Mutations in a nanobody directed at a translation elongation factor-like protein

The target is a translation elongation factor-like protein from Candidatus Ryanbacteria.

Target sequence: MEEKEIGTVTHYYNRAGVAVIKLADSIHIGDLVKFKKGSGDVEQAVVSLQIDHQNIPSAQRGAEVAMKVSEHVKPGTRITRLA

Starting nanobody, numbered sequentially along its chain: QVQLVESGGGSVQAGGSLRLSCVASGDTFNIELMGWFRQAPGKEREGVAALNIGDGIIYYADSVKGRFTVSLDNAKNTVYLQMNSLKPEDTALYYCAAIVLARGSSGRYYWVRYWGQGTQVTVSA

This is the structural model for those sequences.
Amino acid sequence: MEEKEIGTVTHYYNRAGVAVIKLADSIHIGDLVKFKKGSGDVEQAVVSLQIDHQNIPSAQRGAEVAMKVSEHVKPGTRITRLA
Amino acid sequence: QVQLVESGGGSVQAGGSLRLSCVASGDTFNIELMGWFRQAPGKEREGVAALNIGDGIIYYADSVKGRFTVSLDNAKNTVYLQMNSLKPEDTALYYCAAIVLARGSSGRYYWVRYWGQGTQVTVSA
């Protein structure tokens, strides 16, 4: 199982269940990702993706994106993409 | 378990149209997203279009906006990709994908991505 680090959480909006992520690599709708938490990794798919409140199918390194997440992730949480 | 079967690929001349179909079967109740990806020779696989089942939001790659349309027939568990104004650059192996939130025997949920076998689209000048 190969993982590639793709970014870090910068904000989390608790009521919306949305994480904001600063990307170090590309991300696409449909990717499988892991949030690297100390209490155990959270694995999920990218089923929503936005920049500046606009729905986008993908984003490149350097972008800051928002996505729905299934569990709380705090700022600083690293994210990997599963191959 | 979900199985995806694509159909509708073929050869057409530039400017032509094709309609791809992807029929989902099995445990389709928990499909959260269905979409189309493509891979041309010597290139990385790219997302073409996707539909989030839960909120109805549709995503299109910039290269296909205005030319391709994704749609869903819930009664047939079928997603379609209508491809109009085809260009040689659209030549690729097209894959259907589904994102499912599955439940294991222990009761724990996990995300799974399923792929179809792919269907070839060839657009000649």
């Amino acid at each position: 199982m190969e993982e590639k680090e793709i970014g870090t959480v910068t904000h989390y909006y608790n009521r919306a269940g949305v994480a904001v992520i600063k990307l170090a690599d590309s991300i696409h709708i449909g990717d499988l990702v892991k949030f690297k938490k100390g209490s155990g990794d959270v694995e999920q798919a990218v089923v929503s993706l936005q920049i500046d409140h606009q729905n986008i199918p993908s984003a490149q390194r350097g972008a800051e994106v928002a996505m729905k997440v299934s569990e709380h992730v705090k700022p600083g949480t690293r994210i990997t993409r599963l191959a | 378990q979900v199985q995806l079967v694509e159909s509708g690929g073929g050869s057409v001349q530039a400017g032509g149209s094709l309609r791809l179909s992807c029929v989902a079967s099995g445990d389709t109740f928990n499909i959260e997203l269905m979409g189309w990806f493509r891979q041309a020779p010597g290139k990385e696989r790219e997302g073409v279009a996707a539909l989030n089942i839960g909120d109805g939001i549709i995503y299109y790659a910039d290269s296909v906006k205005g030319r391709f349309t994704v749609s869903l027939d819930n009664a047939k568990n079928t997603v379609y990709l209508q491809m109009n104004s085809l260009k040689p650059e659209d030549t690729a192996l097209y894959y259907c994908a589904a994102i499912v939130l599955a439940r294991g025997s222990s009761g724990r949920y996990y995300w799974v991505r399923y792929w179809g076998q792919g269907t070839q689209v060839t657009v000649s000048a």

All structures and effects of sequence changes described here are computed, not measured.

1. The first mutant changes binder tryptophan 111 to serine in CDR3, where the indole packs against target Gln44, Ala45 and Val47. Predicted binding drops sharply. The mutant has no reliable placement on the target, suggesting that this design depends on the broad ring for support. The starting design remains the incumbent.

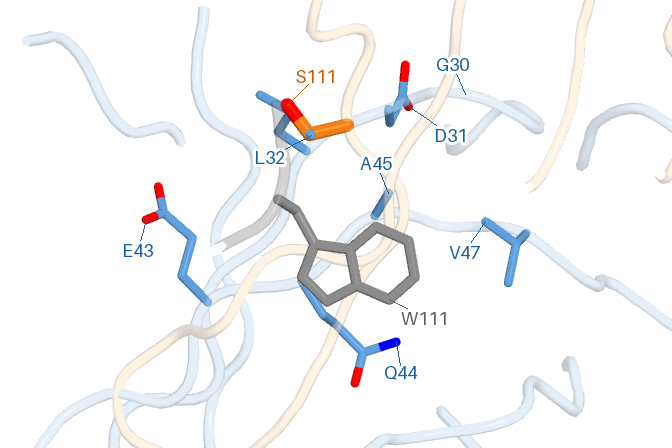
Tryptophan 111 to serine, overlaid on the incumbent's pose near target Gln44, Ala45 and Val47, with the old side chain gray, the new one orange and target residues blue. Each close-up shows one of several predicted models, with close polar atoms joined by dashes; the discussion ignores those that don't recur across predictions.

2. This mutant combines glutamate 32 to glutamine in CDR1 with isoleucine 99 to valine, tyrosine 109 to proline and valine 112 to threonine in CDR3. Only Ile99 has a steady contact beforehand, with target Ala45. Predicted affinity improves, and the mutant becomes the incumbent. Val99 rests against target Gly30, Thr112 grazes target Leu32, and Gln32 and Pro109 make no lasting contact. Proline may stiffen the loop, but no mutation can be credited individually.

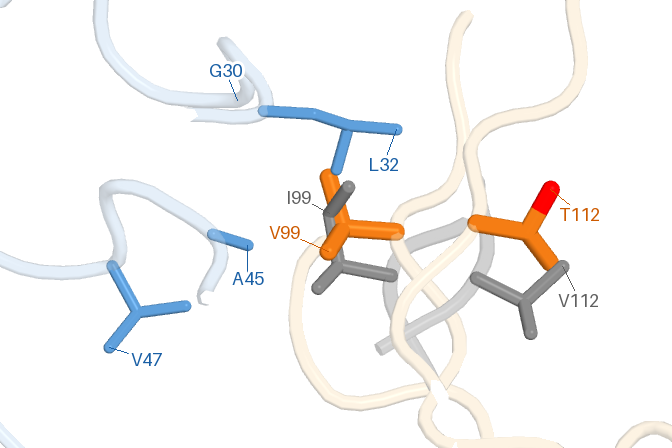
Isoleucine 99 to valine and valine 112 to threonine, with target Gly30, Leu32 and Ala45.

3. Tyrosine 59 to methionine replaces a CDR2 ring that lies against target Ile29, Asn55, Ile56 and Pro57. The mutation lowers predicted affinity and is not kept. Methionine reaches the same four residues, so the contacts alone do not explain the loss. A flexible chain may fit this largely nonpolar loop surface less snugly than a rigid ring.

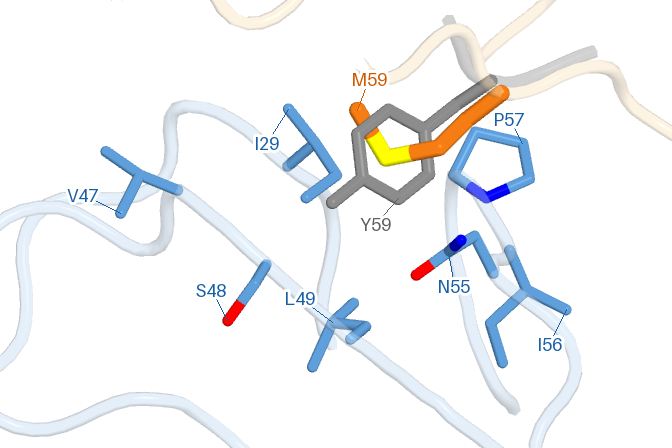
Tyrosine 59 to methionine, with target Ile29, Asn55, Ile56 and Pro57.

4. Here asparagine 52 to arginine, tyrosine 59 to arginine, threonine 112 to glycine and arginine 113 to isoleucine are examined together. Asn52 hydrogen-bonds to the backbone of target Val47, Tyr59 covers its four-residue patch, and Thr112 brushes target Leu32. Arg113 bonds to the target's Gly30 backbone, pairs with its Asp31 and lies against its Leu32. Modelled binding is greatly diminished, and the incumbent stands. No dependable pose emerges, plausibly because several anchors are replaced at once.

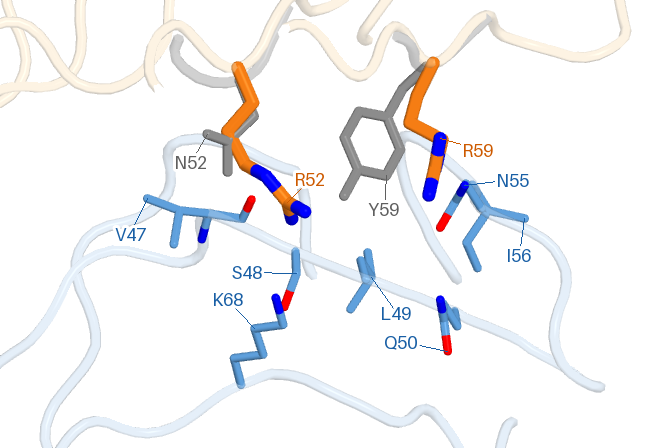
Tyrosine 59 to arginine and asparagine 52 to arginine, overlaid on the incumbent's pose near target Val47, Asn55 and Ile56.

5. The mutations are isoleucine 57 to threonine, tryptophan 111 to arginine, threonine 112 to asparagine and arginine 113 to tyrosine. CDR2's Ile57 touches target Asn55, while the other three together span target Gly30 to Leu32, Gln44, Ala45 and Val47. Predicted binding falls steeply, and the set is discarded. The complex is too uncertain to assign contacts. Losing both the indole and Arg113's polar bonds is a possible cause, although neither is isolated.

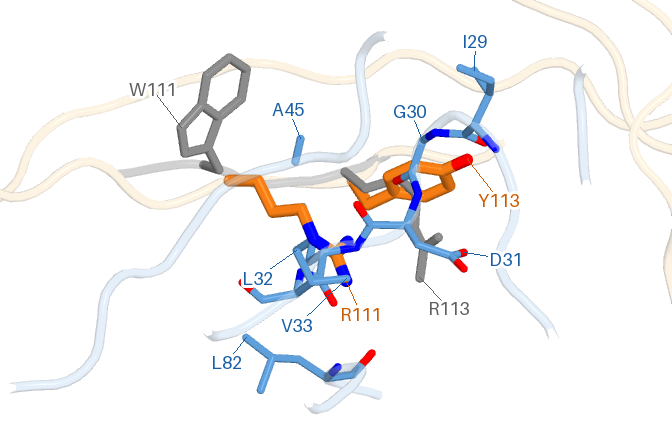
Tryptophan 111 to arginine and arginine 113 to tyrosine, overlaid on the incumbent's pose near target Gly30, Asp31, Leu32 and Ala45.

6. Tryptophan 111 to asparagine puts a small amide in place of the ring covering target Gln44, Ala45 and Val47. Computed affinity declines from the incumbent's, so tryptophan stays. Asn111 retains Gln44 and Ala45 but no longer reaches Val47. It apparently gives up nonpolar contact without gaining a hydrogen bond in return.

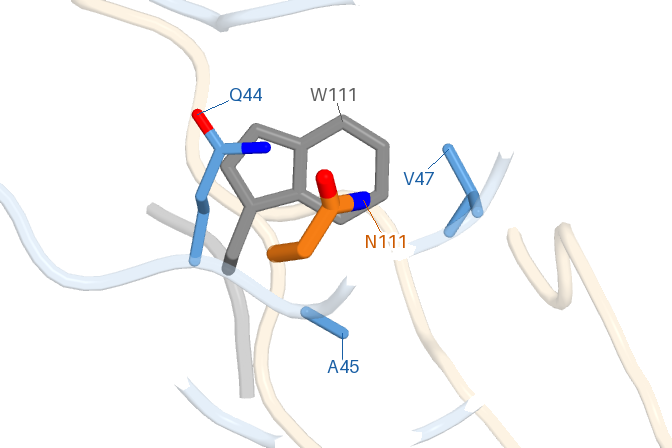
Tryptophan 111 to asparagine, with the incumbent laid onto the mutant's pose beside target Gln44, Ala45 and Val47.

7. Isoleucine 57 to leucine moves the branch point of the side chain that rests on target Asn55. This lowers predicted affinity, and the incumbent is retained. Leu57 only skims Asn55, and binder Leu33 loses its contact with target Val47. Branching next to the backbone may help seat this part of the nanobody.

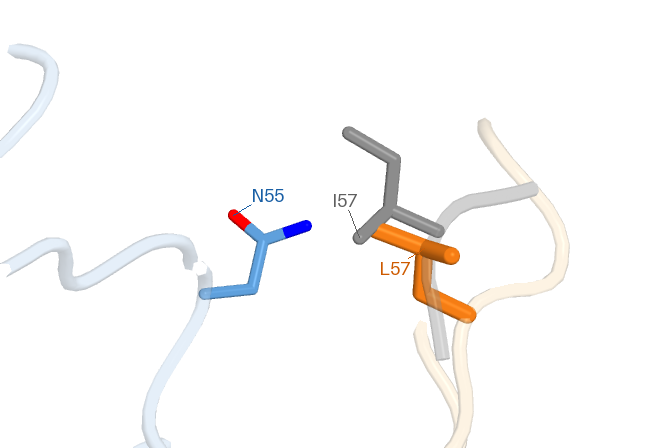
Isoleucine 57 to leucine, with target Asn55.

8. Aspartate 55 to alanine removes a CDR2 carboxylate in marginal contact with target Lys68. Modelled binding is diminished, and the mutation is dropped. Ala55 has no persistent partner. The aspartate may supply a weak attraction to the lysine, or help shape its own loop.

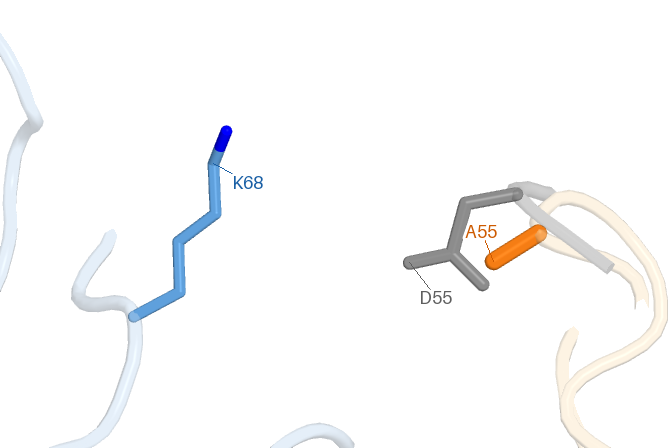
Aspartate 55 to alanine, with target Lys68.

9. Tryptophan 111 to serine is now made in the incumbent from mutant 2, whose indole still contacts target Gln44, Ala45 and Val47. Predicted binding rises sharply, and this mutant becomes the incumbent. Ser111 keeps Gln44 and Ala45 and hydrogen-bonds to the Ala45 backbone. Binder Val99 shifts from target Gly30 to Ala45, and binder Arg108 gains packing and a backbone hydrogen bond at target Gly40. The small residue probably lets CDR3 settle closer to the target strand. The contrast with mutant 1 implies that this requires one or more of mutant 2's changes.

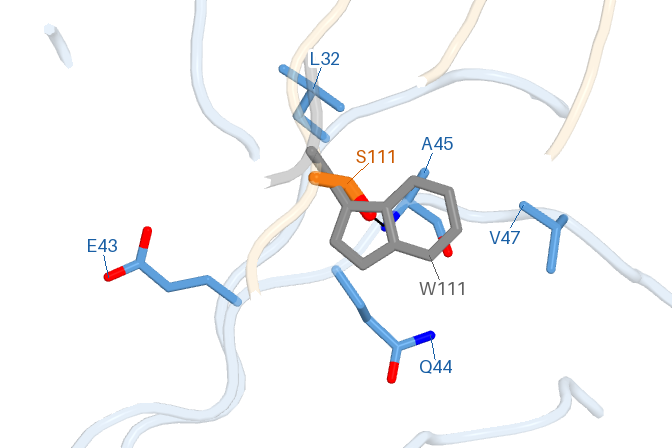
Tryptophan 111 to serine, with target Glu43, Gln44, Ala45 and Val47.

10. Tyrosine 59 to leucine substitutes a shorter aliphatic side chain for the ring on target Ile29, Asn55, Ile56 and Pro57. Computed affinity falls far below the incumbent's, so tyrosine stays. Leu59 misses Ile29, and binder Arg108 no longer packs against target Gly40. Leucine seems too small to span the patch.

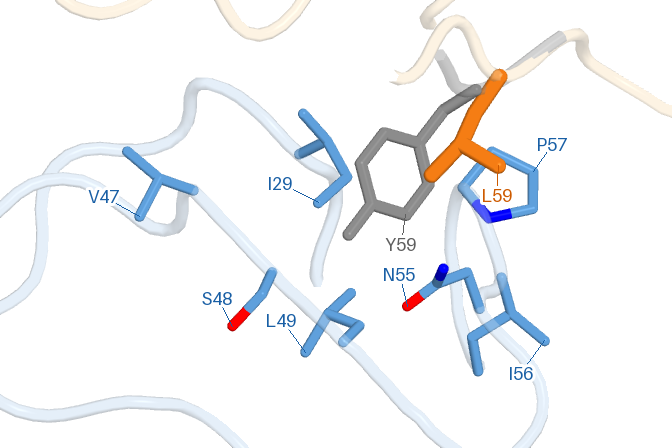
Tyrosine 59 to leucine, with target Ile29, Asn55, Ile56 and Pro57.

11. This mutant combines asparagine 52 to tryptophan, proline 109 to tyrosine, tyrosine 110 to arginine and arginine 113 to threonine. Asn52 and Arg113 bond to the target backbone at Val47 and Gly30, respectively, and Arg113 also meets target Leu32. Tyr110 lies against target Glu43, which Pro109 touches lightly. The combination greatly lowers predicted affinity and is rejected. No clear binding mode remains. Lost backbone bonds or crowding by Trp52 could be responsible, but the effects cannot be separated.

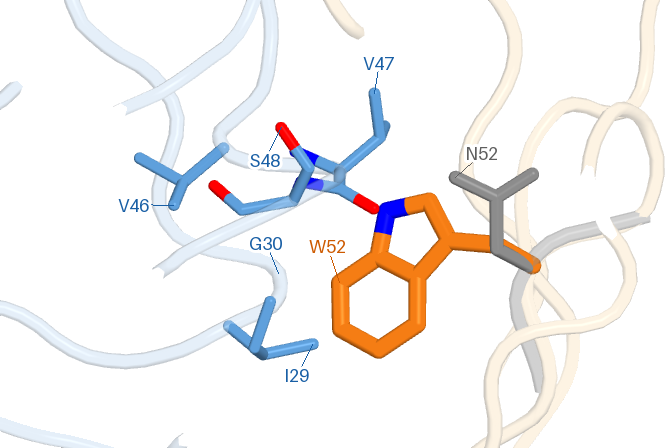
Asparagine 52 to tryptophan, overlaid on the incumbent's pose near target Ile29, Val46 and Val47.

12. Tyrosine 59 to phenylalanine removes only the hydroxyl from the side chain contacting target Ile29, Asn55, Ile56 and Pro57. Modelled binding is strongly diminished, and the incumbent stands. Phe59 keeps the three nonpolar partners but loses Asn55. The polar tip may suit that amide, although no hydrogen bond between them is evident. Together with methionine and leucine, this suggests that both ring and hydroxyl matter.

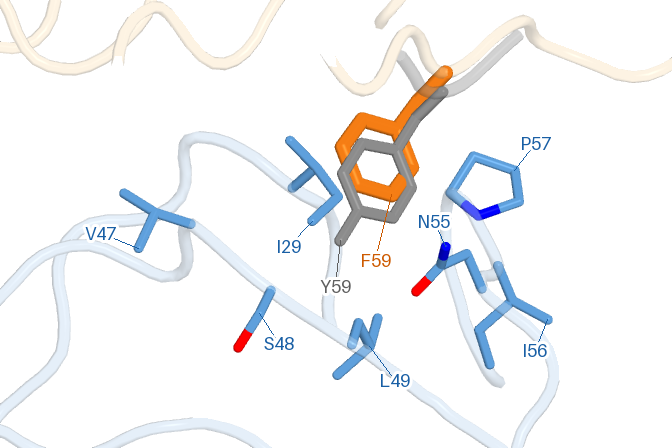
Tyrosine 59 to phenylalanine, with target Ile29, Asn55, Ile56 and Pro57.

13. Leucine 33 to histidine alters a CDR1 residue that sits against target Ile29 and Val47. Predicted binding drops steeply, so leucine is retained. The mutant cannot be placed with confidence. A polar imidazole is probably a poor match for these two aliphatic side chains.

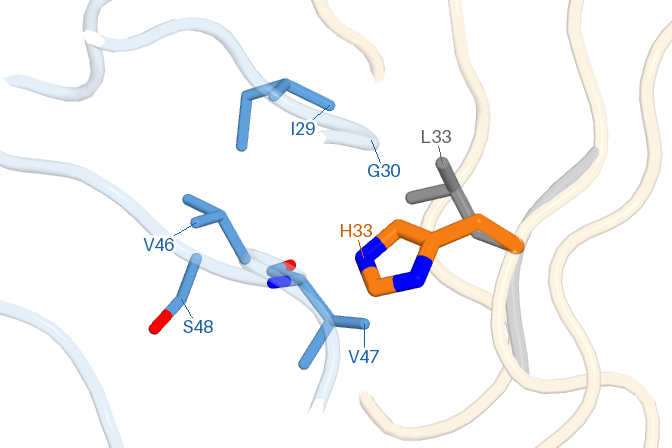
Leucine 33 to histidine, overlaid on the incumbent's pose near target Ile29 and Val47.

14. Glycine 104 to arginine adds a long, positive side chain at a CDR3 position with no steady target contact. Computed affinity improves, and the mutant becomes the incumbent. Arg104 forms a salt bridge with target Glu43. Binder Arg108 trades its contacts at target Gly40 for a hydrogen bond to the target's Asp41 backbone, and binder Val99 leaves target Ala45. Charge pairing with this acidic stretch likely outweighs the lost packing.

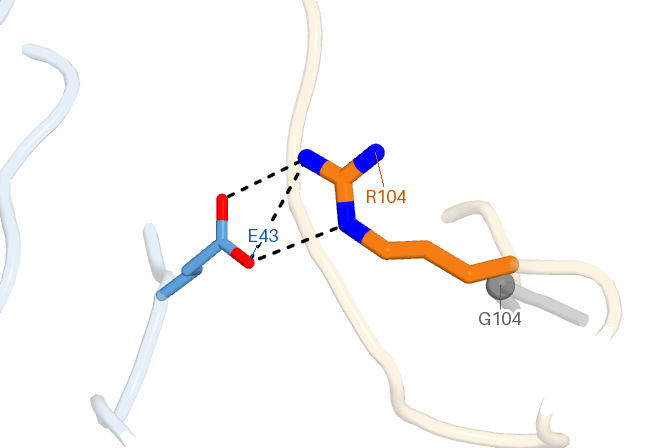
Glycine 104 to arginine, with target Glu43.

15. The mutations are alanine 50 to phenylalanine, tyrosine 59 to leucine, arginine 108 to tyrosine and serine 111 to valine. CDR2's Ala50 grazes target Ile29, and Tyr59 covers its usual patch. Arg108 bonds to the target's Asp41 backbone and pairs with its Glu71, while Ser111 contacts target Gln44 and bonds to Ala45. The set greatly lowers predicted affinity and is not kept.

Phe50 packs against Ile29, but Leu59 misses Ile56 and Tyr108 finds no stable partner. Val111 meets target Leu32, Glu43 and Gln44 without the backbone bond. Binder Val99 regains Ala45, whereas binder Gln32 and Tyr110 lose target Val47 and Glu43, respectively. The lost polar bonds probably contribute, though Leu59 alone was already costly in mutant 10.

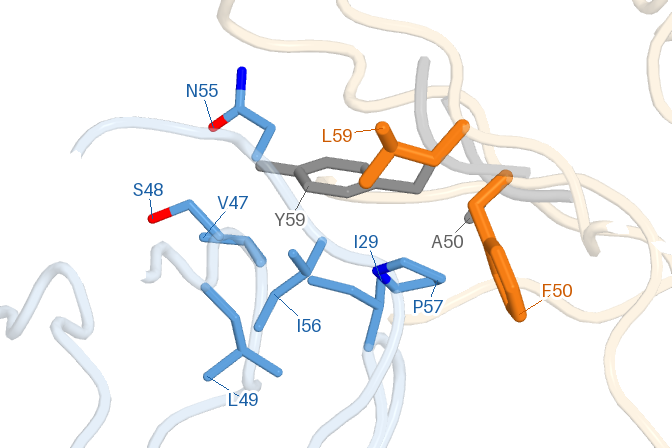
Tyrosine 59 to leucine and alanine 50 to phenylalanine, with target Ile29, Asn55, Ile56 and Pro57.

16. Isoleucine 57 to valine trims one carbon from the side chain resting on target Asn55. Modelled binding is essentially unaffected, and the incumbent stays. Val57 preserves the contact. Unlike leucine, valine shares isoleucine's branching next to the backbone, which suggests that shape matters more than length here.

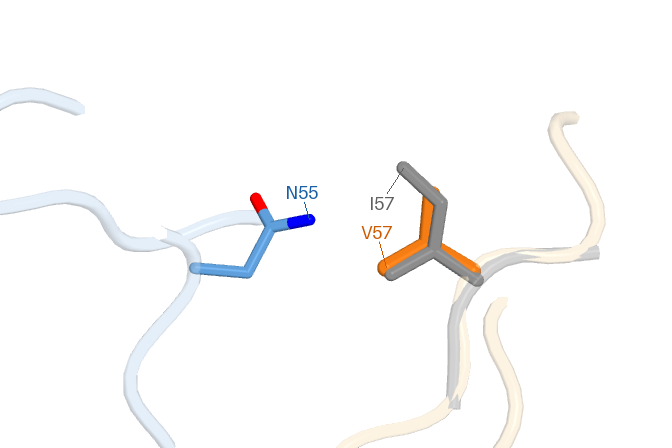
Isoleucine 57 to valine, with target Asn55.

The best design is mutant 14, which carries Gln32, Val99, Arg104, Pro109, Ser111 and Thr112. Its modelled interface is confident, and its predicted binding is far better than that of the starting nanobody.

Final sequence: QVQLVESGGGSVQAGGSLRLSCVASGDTFNIQLMGWFRQAPGKEREGVAALNIGDGIIYYADSVKGRFTVSLDNAKNTVYLQMNSLKPEDTALYYCAAVVLARRSSGRPYSTRYWGQGTQVTVSA

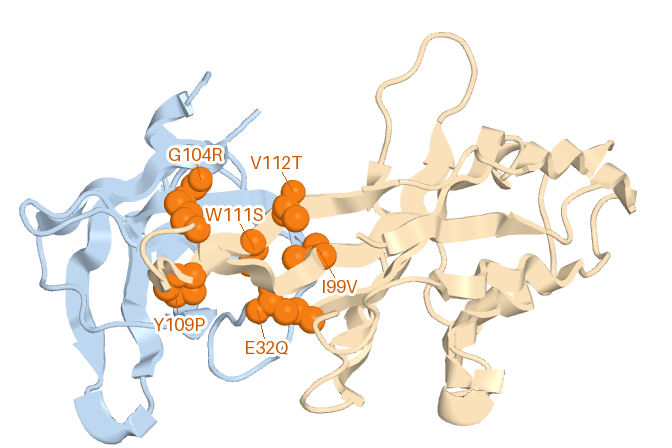
The whole final complex, with the target pale blue, the binder pale orange and side chains that differ from the start as orange spheres.

Against the target's nonpolar loop residues, the predictions favor an aliphatic Leu33 on Ile29 and Val47, and Tyr59 across Ile29, Asn55, Ile56 and Pro57. Binder Gln32 adds contact with Val47, and either isoleucine or valine suits binder position 57 beside Asn55. The target's acidic residues favor positive partners, with binder Arg104 pairing with Glu43 and Arg108 with Glu71, while Tyr110 packs against Glu43.

Exposed target backbone accepts hydrogen-bonding partners: binder Asn52 at Val47, Arg108 at Asp41, Ser111 at Ala45 and Arg113 at Gly30. Of these, only position 111 was varied alone, and serine is favored there only once mutant 2's changes are present.

The predictions argue against histidine at binder position 33, alanine at 55, leucine at 57, asparagine at 111, and methionine, leucine or phenylalanine at 59. They also disfavor replacing several anchoring residues at once.